A nanobody against a Streptomyces allene oxide cyclase barrel-like protein

The starting design was a 120-residue nanobody that lay across the strands of an allene oxide cyclase barrel-like domain-containing protein from Streptomyces, reaching a short helix and a loop beside them. All structures and binding effects described here were computed, not measured.

Target sequence: MSKVTNSGTGDTSGLPELSILDGRHRLAVHGLTIHQDSFTIRYTITPPLPGGDDEASILLFLEAEDDLGRTYSDWGGAFGRSPDGTHTDGSITGQPAVAAGAGEIRARITFLRDGEEFPYALTLPLP

Starting binder: QVQLVESGGGLVQAGGSLRLSCAASGFTGPITATAWFRRAPGKEREFVAYIRLSNGKTEYTDSVKGRFTISRDHAKNTVSLQMNSLRPEDTAVYYCAKLIYYGGWGYNYWGQGTRVTVSA

Predicted complex (target, then binder):
């Protein structure tokens, strides 16, 4: 299982980027938003995932825990091709509310493509 | 609002059969894929079976090949998992997940799970 790395991108985000789906795509995390009852991971995928009915081959699944041992379940997500066609925009949400005092979310995002699983680990600092 | 409801779980003796169903409600767009996953007590979630509804393509994890069959019921717009020759190691909560396309976007939804217990 590949590890999430801040691939020397110490730019303004510092958030993970990784090679996914047998190296055919790159996933970049662009944000972690904390809501009152949940949290949302925002990401892009380049080159974009296939469009239309052909996307039936891709499902995303989130499993997460924090550094305090609390676990979080997938609350759904969405993804779509960017208006300029250069990438896929996406988000995935975990529940319940992030535990007070947690310092990081340790996420596993799994892509299911035509029945084959591609799991990826991400560690996201909490503000 | 899309809701996924699994049904058909229960207690069964080893060697027996169960049929799980996954129904979606509150949705008007095409459902394009359905997958089943399971989580045994103390274990990580694992993939079980997948069907792509546009072409009927199926995939199974190795441990269930030849025993489980995923299929679509066109009349009810449901997906079922027929589980035959059940073993105690098939004991788990079974979850369905669906990919739905609407407005050019793909959405993933999960059900709450249905428990299957296979006694020796």
């Amino acid at each position: 299982m590949s590890k999430v790395t801040n691939s020397g991108t110490g730019d303004t985000s510092g958030l993970p980027e990784l090679s996914i789906l047998d190296g055919r795509h790159r996933l970049a995390v662009h944000g972690l938003t904390i809501h009152q009852d949940s949290f949302t991971i925002r990401y892009t995928i380049t080159p974009p995932l296939p469009g239309g009915d052909d996307e039936a081959s891709i499902l995303l699944f989130l499993e997460a825990e924090d550094d305090l041992g609390r676990t979080y379940s997938d609350w759904g997500g969405a993804f779509g091709r960017s208006p300029d066609g250069t990438h896929t925009d996406g988000s995935i949400t975990g529940q319940p509310a992030v535990a007070a005092g947690a310092g990081e979310i340790r996420a596993r995002i799994t892509f299911l493509r035509d029945g084959e699983e591609f799991p990826y680990a991400l560690t996201l600092p909490l503000p | 609002q899309v809701q996924l409801v699994e049904s058909g779980g229960g207690l069964v003796q080893a060697g027996g059969s169960l049929r799980l169903s996954c129904a979606a409600s509150g949705f008007t767009g095409p459902i394009t894929a359905t997958a089943w996953f399971r989580r045994a007590p103390g274990k990580e979630r694992e993939f079980v079976a997948y069907i792509r509804l546009s072409n009927g393509k199926t995939e199974y994890t190795d441990s269930v090949k030849g025993r489980f069959t995923i299929s679509r019921d066109h009349a009810k717009n449901t997906v079922s998992l027929q589980m035959n020759s059940l073993r105690p190691e098939d004991t788990a909560v079974y979850y369905c997940a669906k990919l739905i396309y609407y407005g050019g976007w793909g959405y993933n939804y999960w059900g709450q799970g249905t428990r299957v217990t296979v006694s020796a």

Numbering is sequential along each chain and follows no antibody scheme. In the binder's CDR3, Gly106 and Asn108 made backbone hydrogen bonds with target Phe79 and Gly77, while Trp105 covered target Ala78 through Gly80 and Asp89. Framework Phe37, Phe47 and Trp110 met a hydrophobic patch formed by target Phe61 and Leu112, flanked by salt bridges to target Glu63 and Arg108. CDR2 reached target Asp54, Asp114 and Gly115.

In round 1, Arg52 to His, Trp105 to Gln, Gly106 to Val and Asn108 to Trp in the binder were expected to leave affinity intact. Trp108 spread across target Gly76 through Phe79 and Ile92, and Val106 met target Phe79, but Gln105 lost target Ala78 and Asp89. Gains and losses may have cancelled, and the starting design remained the running best.

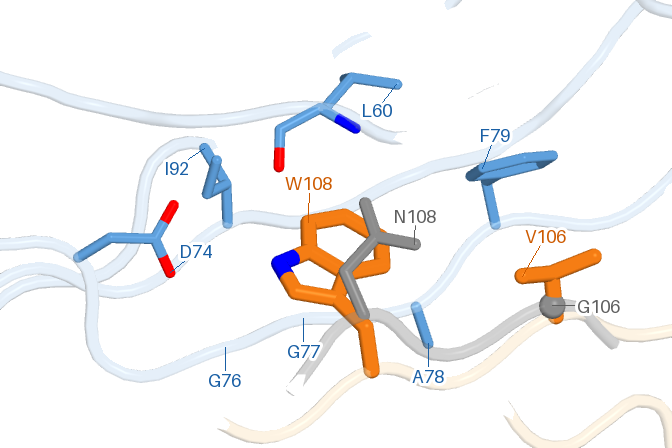
Asn108 to Trp and Gly106 to Val near target Gly77, Phe79 and Ile92, with old side chains gray, new ones orange and target residues blue. The close-ups each come from a single predicted structure, whose polar contacts are dashed; the text follows the consensus of the predictions, so the two can differ.

In round 2, Tyr50 to Arg, Leu99 to Phe and Tyr107 to Arg were together likely to be very detrimental to binding. The original residues had touched target Asp114 and Gly115, Leu59 and Phe79, and Ala78, respectively. The variant could not be placed reliably, leaving the cause unresolved.

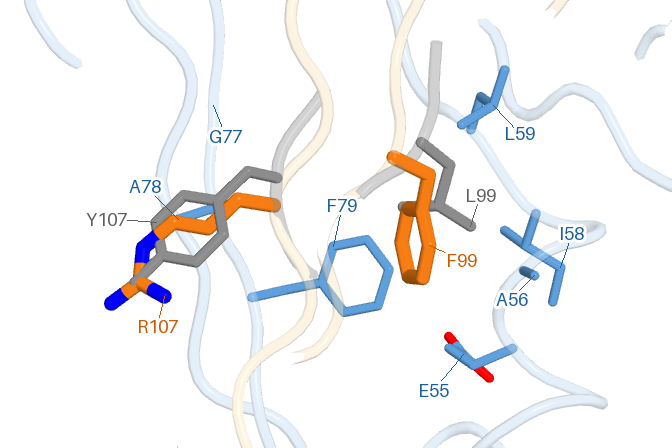
Leu99 to Phe and Tyr107 to Arg near target Leu59, Ala78 and Phe79.

Round 3 examined Tyr50 to Arg, Arg52 to Gln and Tyr101 to His, and the prediction was a loss relative to the running best. Arg52 had bonded to the backbone of target Asp54, whereas Tyr101 had only grazed the surface. The new pose was again uncertain, casting suspicion on the shared Arg50 without isolating it.

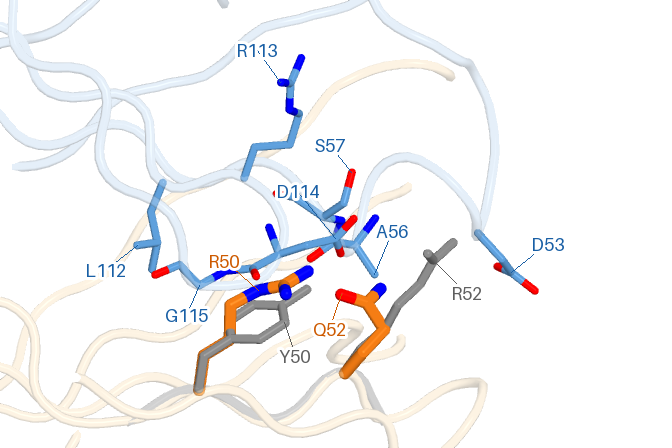
Arg52 to Gln and Tyr50 to Arg, laid onto the earlier pose, near target Ser57 and Asp114.

With Tyr107 to Met in round 4, predicted binding held steady. The tyrosine had rested on target Ala78, which methionine only brushed, so a ring here seemed dispensable.

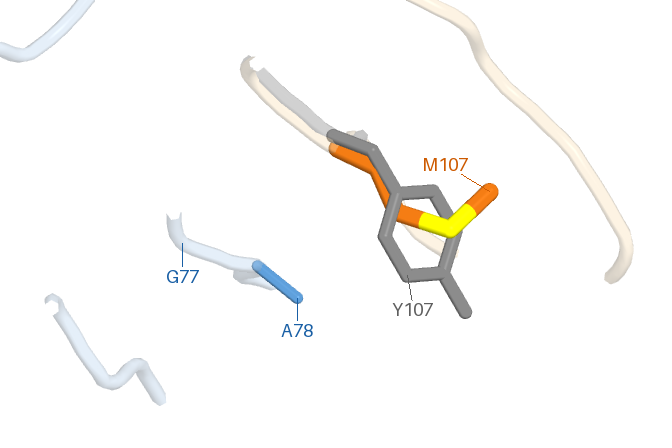
Tyr107 to Met beside target Gly77 and Ala78.

When round 5 changed Leu99 to Ile, Tyr101 to Trp, Gly106 to His and Tyr107 to Phe, binding was predicted to be comparable. Ile99 traded target Phe79 for Ser57 and Ile58, Trp101 reached target Gly52 and Asp53, and His106 leaned on target Phe79. The extra contact brought no evident benefit.

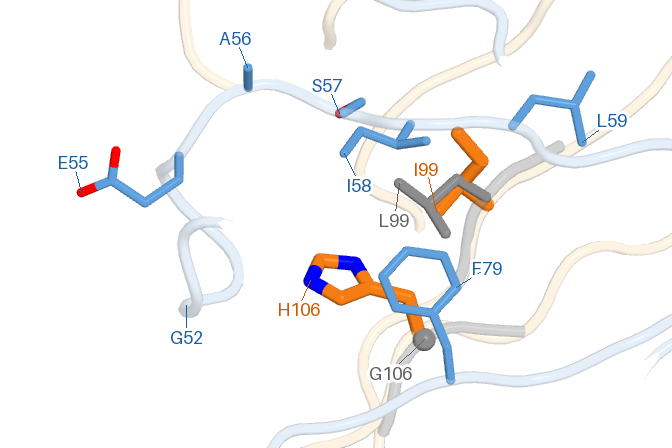
Leu99 to Ile and Gly106 to His near target Ser57, Leu59 and Phe79.

In round 6, Asn108 to Phe was expected to leave affinity unchanged. The ring covered target Gly76 through Phe79 and Ile92 but gave up the hydrogen bond to target Leu60. As in round 1, bulk here offered no apparent advantage, and the starting design stood.

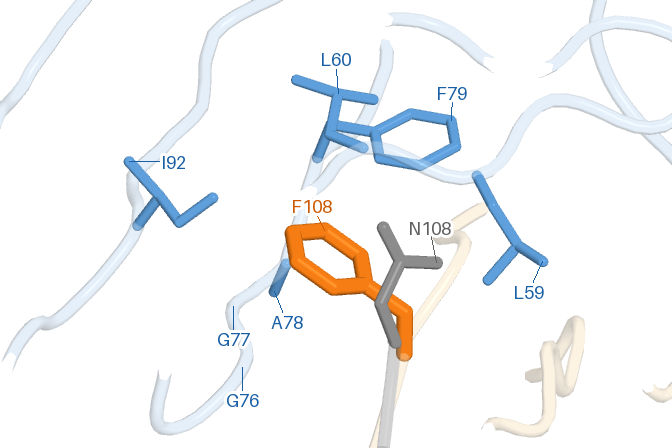
Asn108 to Phe near target Leu60, Gly77 and Ile92.

In round 7, Ile31 to Val, Gly106 to Tyr and Tyr107 to Phe were predicted to be beneficial, and became part of the running best. Tyr106 kept the backbone pairing, packed against target Ala56 and Phe79, and hydrogen-bonded to the backbone of target Gly52. Val31 made no lasting contact and Phe107 stayed on target Ala78. A ring bridging helix and strand was therefore the likeliest cause, though it was not tested alone.

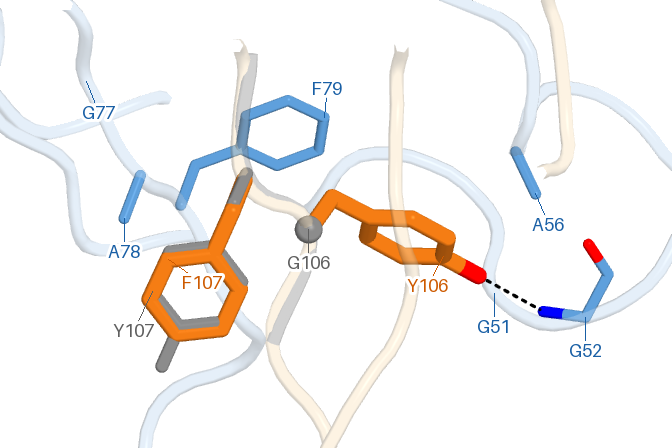
Gly106 to Tyr and Tyr107 to Phe near target Gly52, Ala56, Ala78 and Phe79.

Round 8 examined Asn55 to Asp, Tyr106 to Gly and Phe107 to Tyr, and the computed result was a loss. Position 55 stayed off the interface, while Gly106 retained only its backbone bond to target Phe79, again suggesting that the tyrosine side chain mattered.

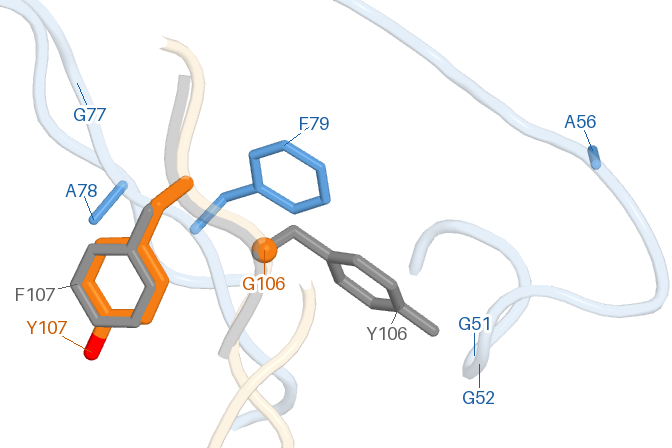
Tyr106 to Gly and Phe107 to Tyr near target Ala56, Ala78 and Phe79.

With Ile100 to Val in round 9, modelled binding stayed level. Neither side chain engaged the target consistently, and the mutation was set aside.

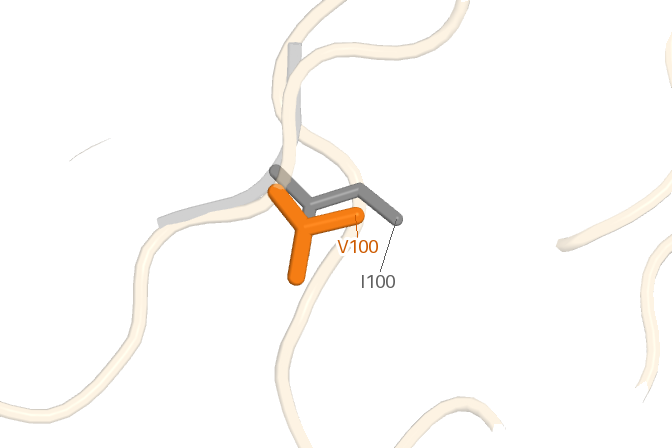
Ile100 to Val, with no target residue close enough to draw.

When Lys57 was changed to His in round 10, binding was expected to be similar. The lysine, initially salt-bridged to target Asp114, only skimmed it in the running best, as did histidine. There was apparently little to lose.

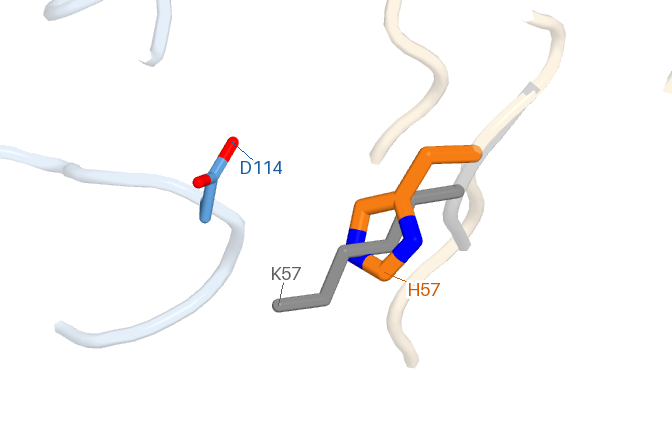
Lys57 to His beside target Asp114.

In round 11, Asn108 to Thr was expected to raise affinity, and it was carried forward. Threonine kept the backbone bond to target Gly77 and packed against target Leu59, which asparagine no longer did in the running best. Its branched side chain favors extended backbones and offers a methyl group, which may have suited strand pairing beside a leucine. The gain came despite a lost salt bridge between binder Arg45 and target Glu63.

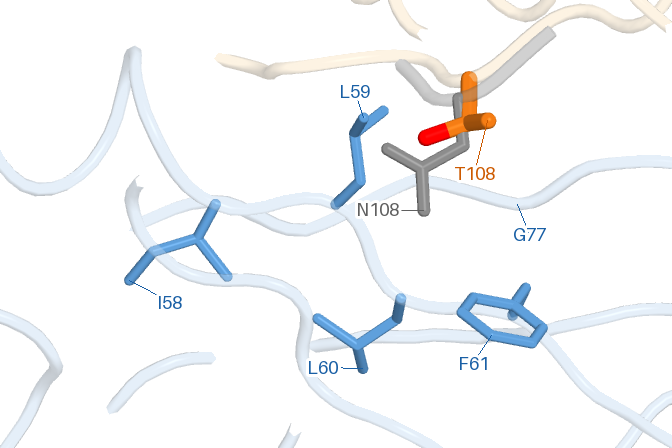
Asn108 to Thr near target Leu59 and Gly77.

In round 12, Arg52 to Lys, Lys57 to Arg, Glu59 to Lys and Trp105 to Arg were predicted to be neutral, and were not kept. Salt bridges from binder positions 52 and 57 to target Asp114, present in the new running best, disappeared. Arg105 held target Ala78 and Phe79 but lost Gly80 and Asp89. The contacts did not explain this tolerance.

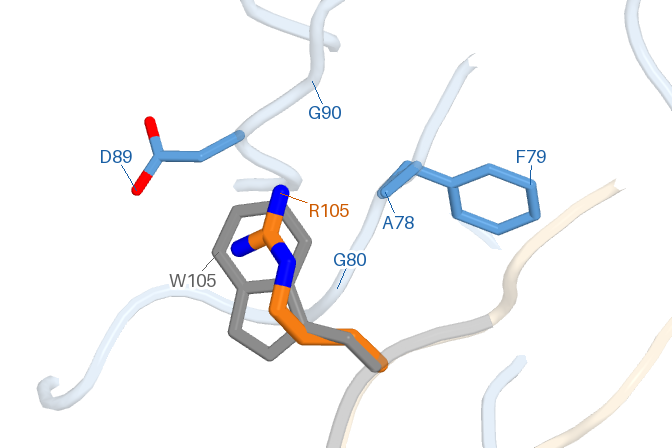
Trp105 to Arg near target Ala78, Phe79 and Asp89.

Round 13 examined Trp105 to Leu alone, and the prediction was a loss. The broad indole had covered target Ala78 through Gly80 and Asp89, whereas leucine scarcely reached Phe79 and Gly80. Glutamine and arginine, tolerated alongside other mutations, had each kept some packing, so reach may have mattered more than aromaticity.

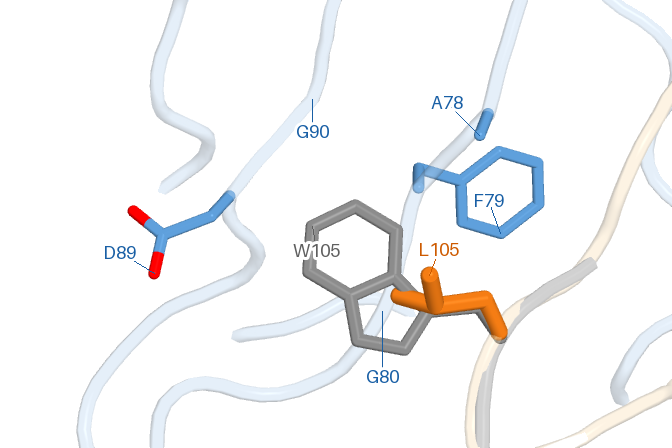
Trp105 to Leu near target Phe79, Gly80 and Asp89.

With Arg52 to Thr, Leu99 to Trp, Tyr106 to Ser and Thr108 to Ile in round 14, predicted binding weakened sharply. Thr52 lost target Ser57 and Asp114, Ser106 lost target Glu55 and Ala56, and Ile108 moved from target Leu59 to Phe79. Trp99 gained target Ile58 but left Ala56. Retreat from the helix was a plausible cause, though no single mutation could be blamed.

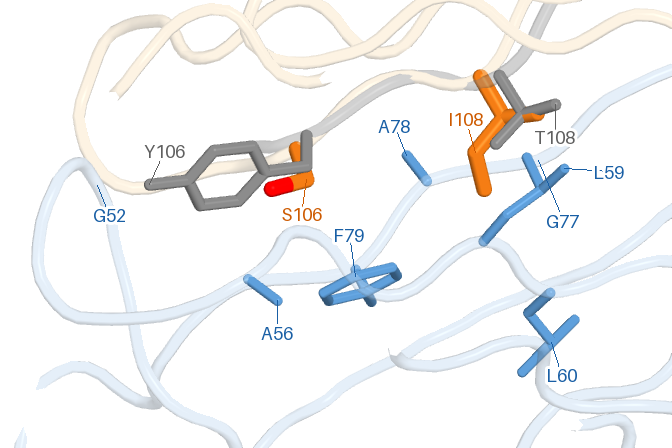
Tyr106 to Ser and Thr108 to Ile near target Ala56, Leu59 and Phe79.

When round 15 changed Pro30 to Thr, Thr34 to Ser and Ile100 to Val, binding was expected to be comparable. None of these positions made persistent target contact before or after, and the running best was retained.

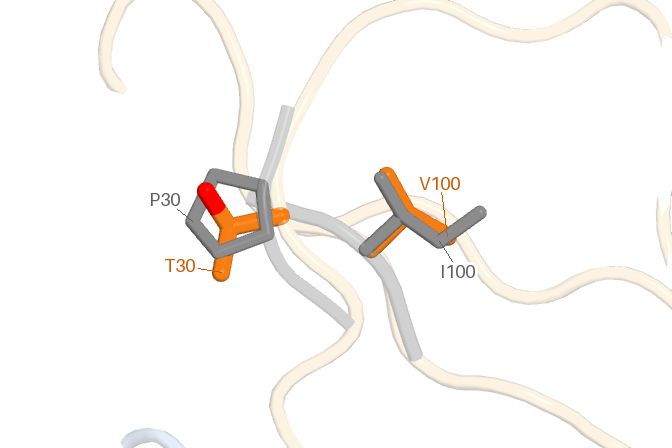
Pro30 to Thr and Ile100 to Val, with no target residue close enough to draw.

In round 16, Tyr106 to Gly, Phe107 to Tyr and Thr108 to Asn were expected to lower affinity greatly. The backbone bonds to target Gly77 and Phe79 survived, and Asn108 still touched target Leu59, but position 106 lost its packing on target Glu55, Ala56 and Phe79. The earlier gains thus appeared to depend on side chains.

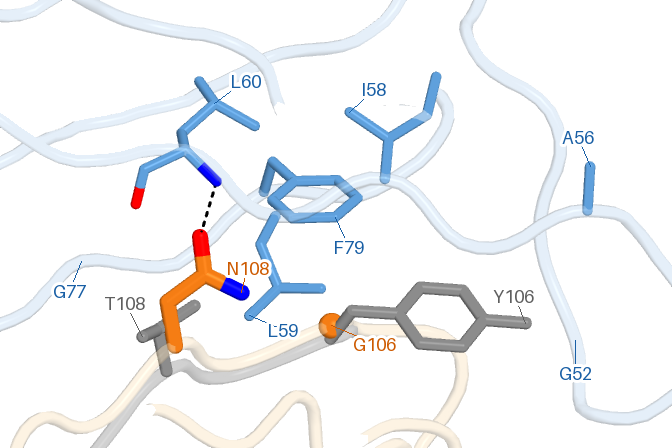
Thr108 to Asn and Tyr106 to Gly near target Ala56, Leu59 and Phe79.

In round 17, Ala33 to Leu, Thr34 to Ser, Leu53 to Met and Ile100 to Val were predicted to be beneficial, and were kept. Alanine had hardly reached target Ala56, whereas Leu33 settled against target Ser57 and Leu59, and binder Phe37 also gained that leucine. The other mutated positions made no stable contact, so fuller hydrophobic cover of target Leu59 was the probable, though unisolated, cause.

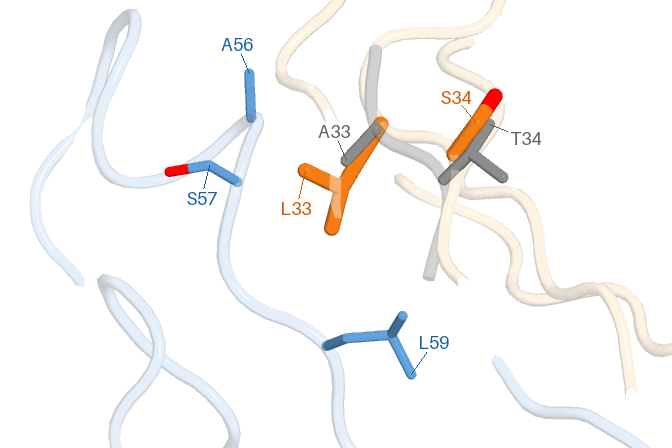
Ala33 to Leu and Thr34 to Ser near target Ala56, Ser57 and Leu59.

This variant was the best overall, with a confidently modelled interface and far better predicted binding than the start. It carried Val31, Leu33, Ser34, Met53, Val100, Tyr106, Phe107 and Thr108.

Final binder: QVQLVESGGGLVQAGGSLRLSCAASGFTGPVTLSAWFRRAPGKEREFVAYIRMSNGKTEYTDSVKGRFTISRDHAKNTVSLQMNSLRPEDTAVYYCAKLVYYGGWYFTYWGQGTRVTVSA

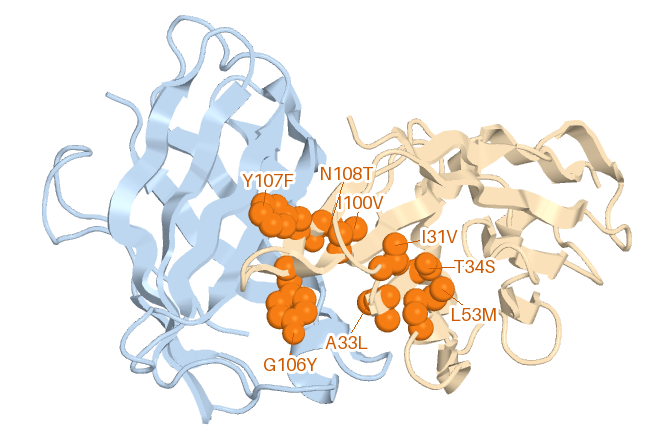
The final complex, with the target pale blue, the binder pale orange and side chains that differ from the start as orange spheres.

The predictions favored a binder whose CDR3 backbone paired with target Gly77 and Phe79 while its side chains covered the target's short helix and Leu59. That meant tyrosine at binder position 106, compact threonine at 108, a far-reaching side chain such as tryptophan at 105, and probably leucine at 33. Around them, binder Phe37, Phe47 and Trp110 covered the hydrophobic patch, and Tyr50 and Arg52 held the target loop at Asp114.

The predictions disfavored leucine at binder position 105 and, on the evidence of combined mutations only, glycine or serine at 106, arginine at 50 and large aromatics at 99. Several salt bridges appeared expendable, and extra bulk at 108 added contact without improving predicted binding.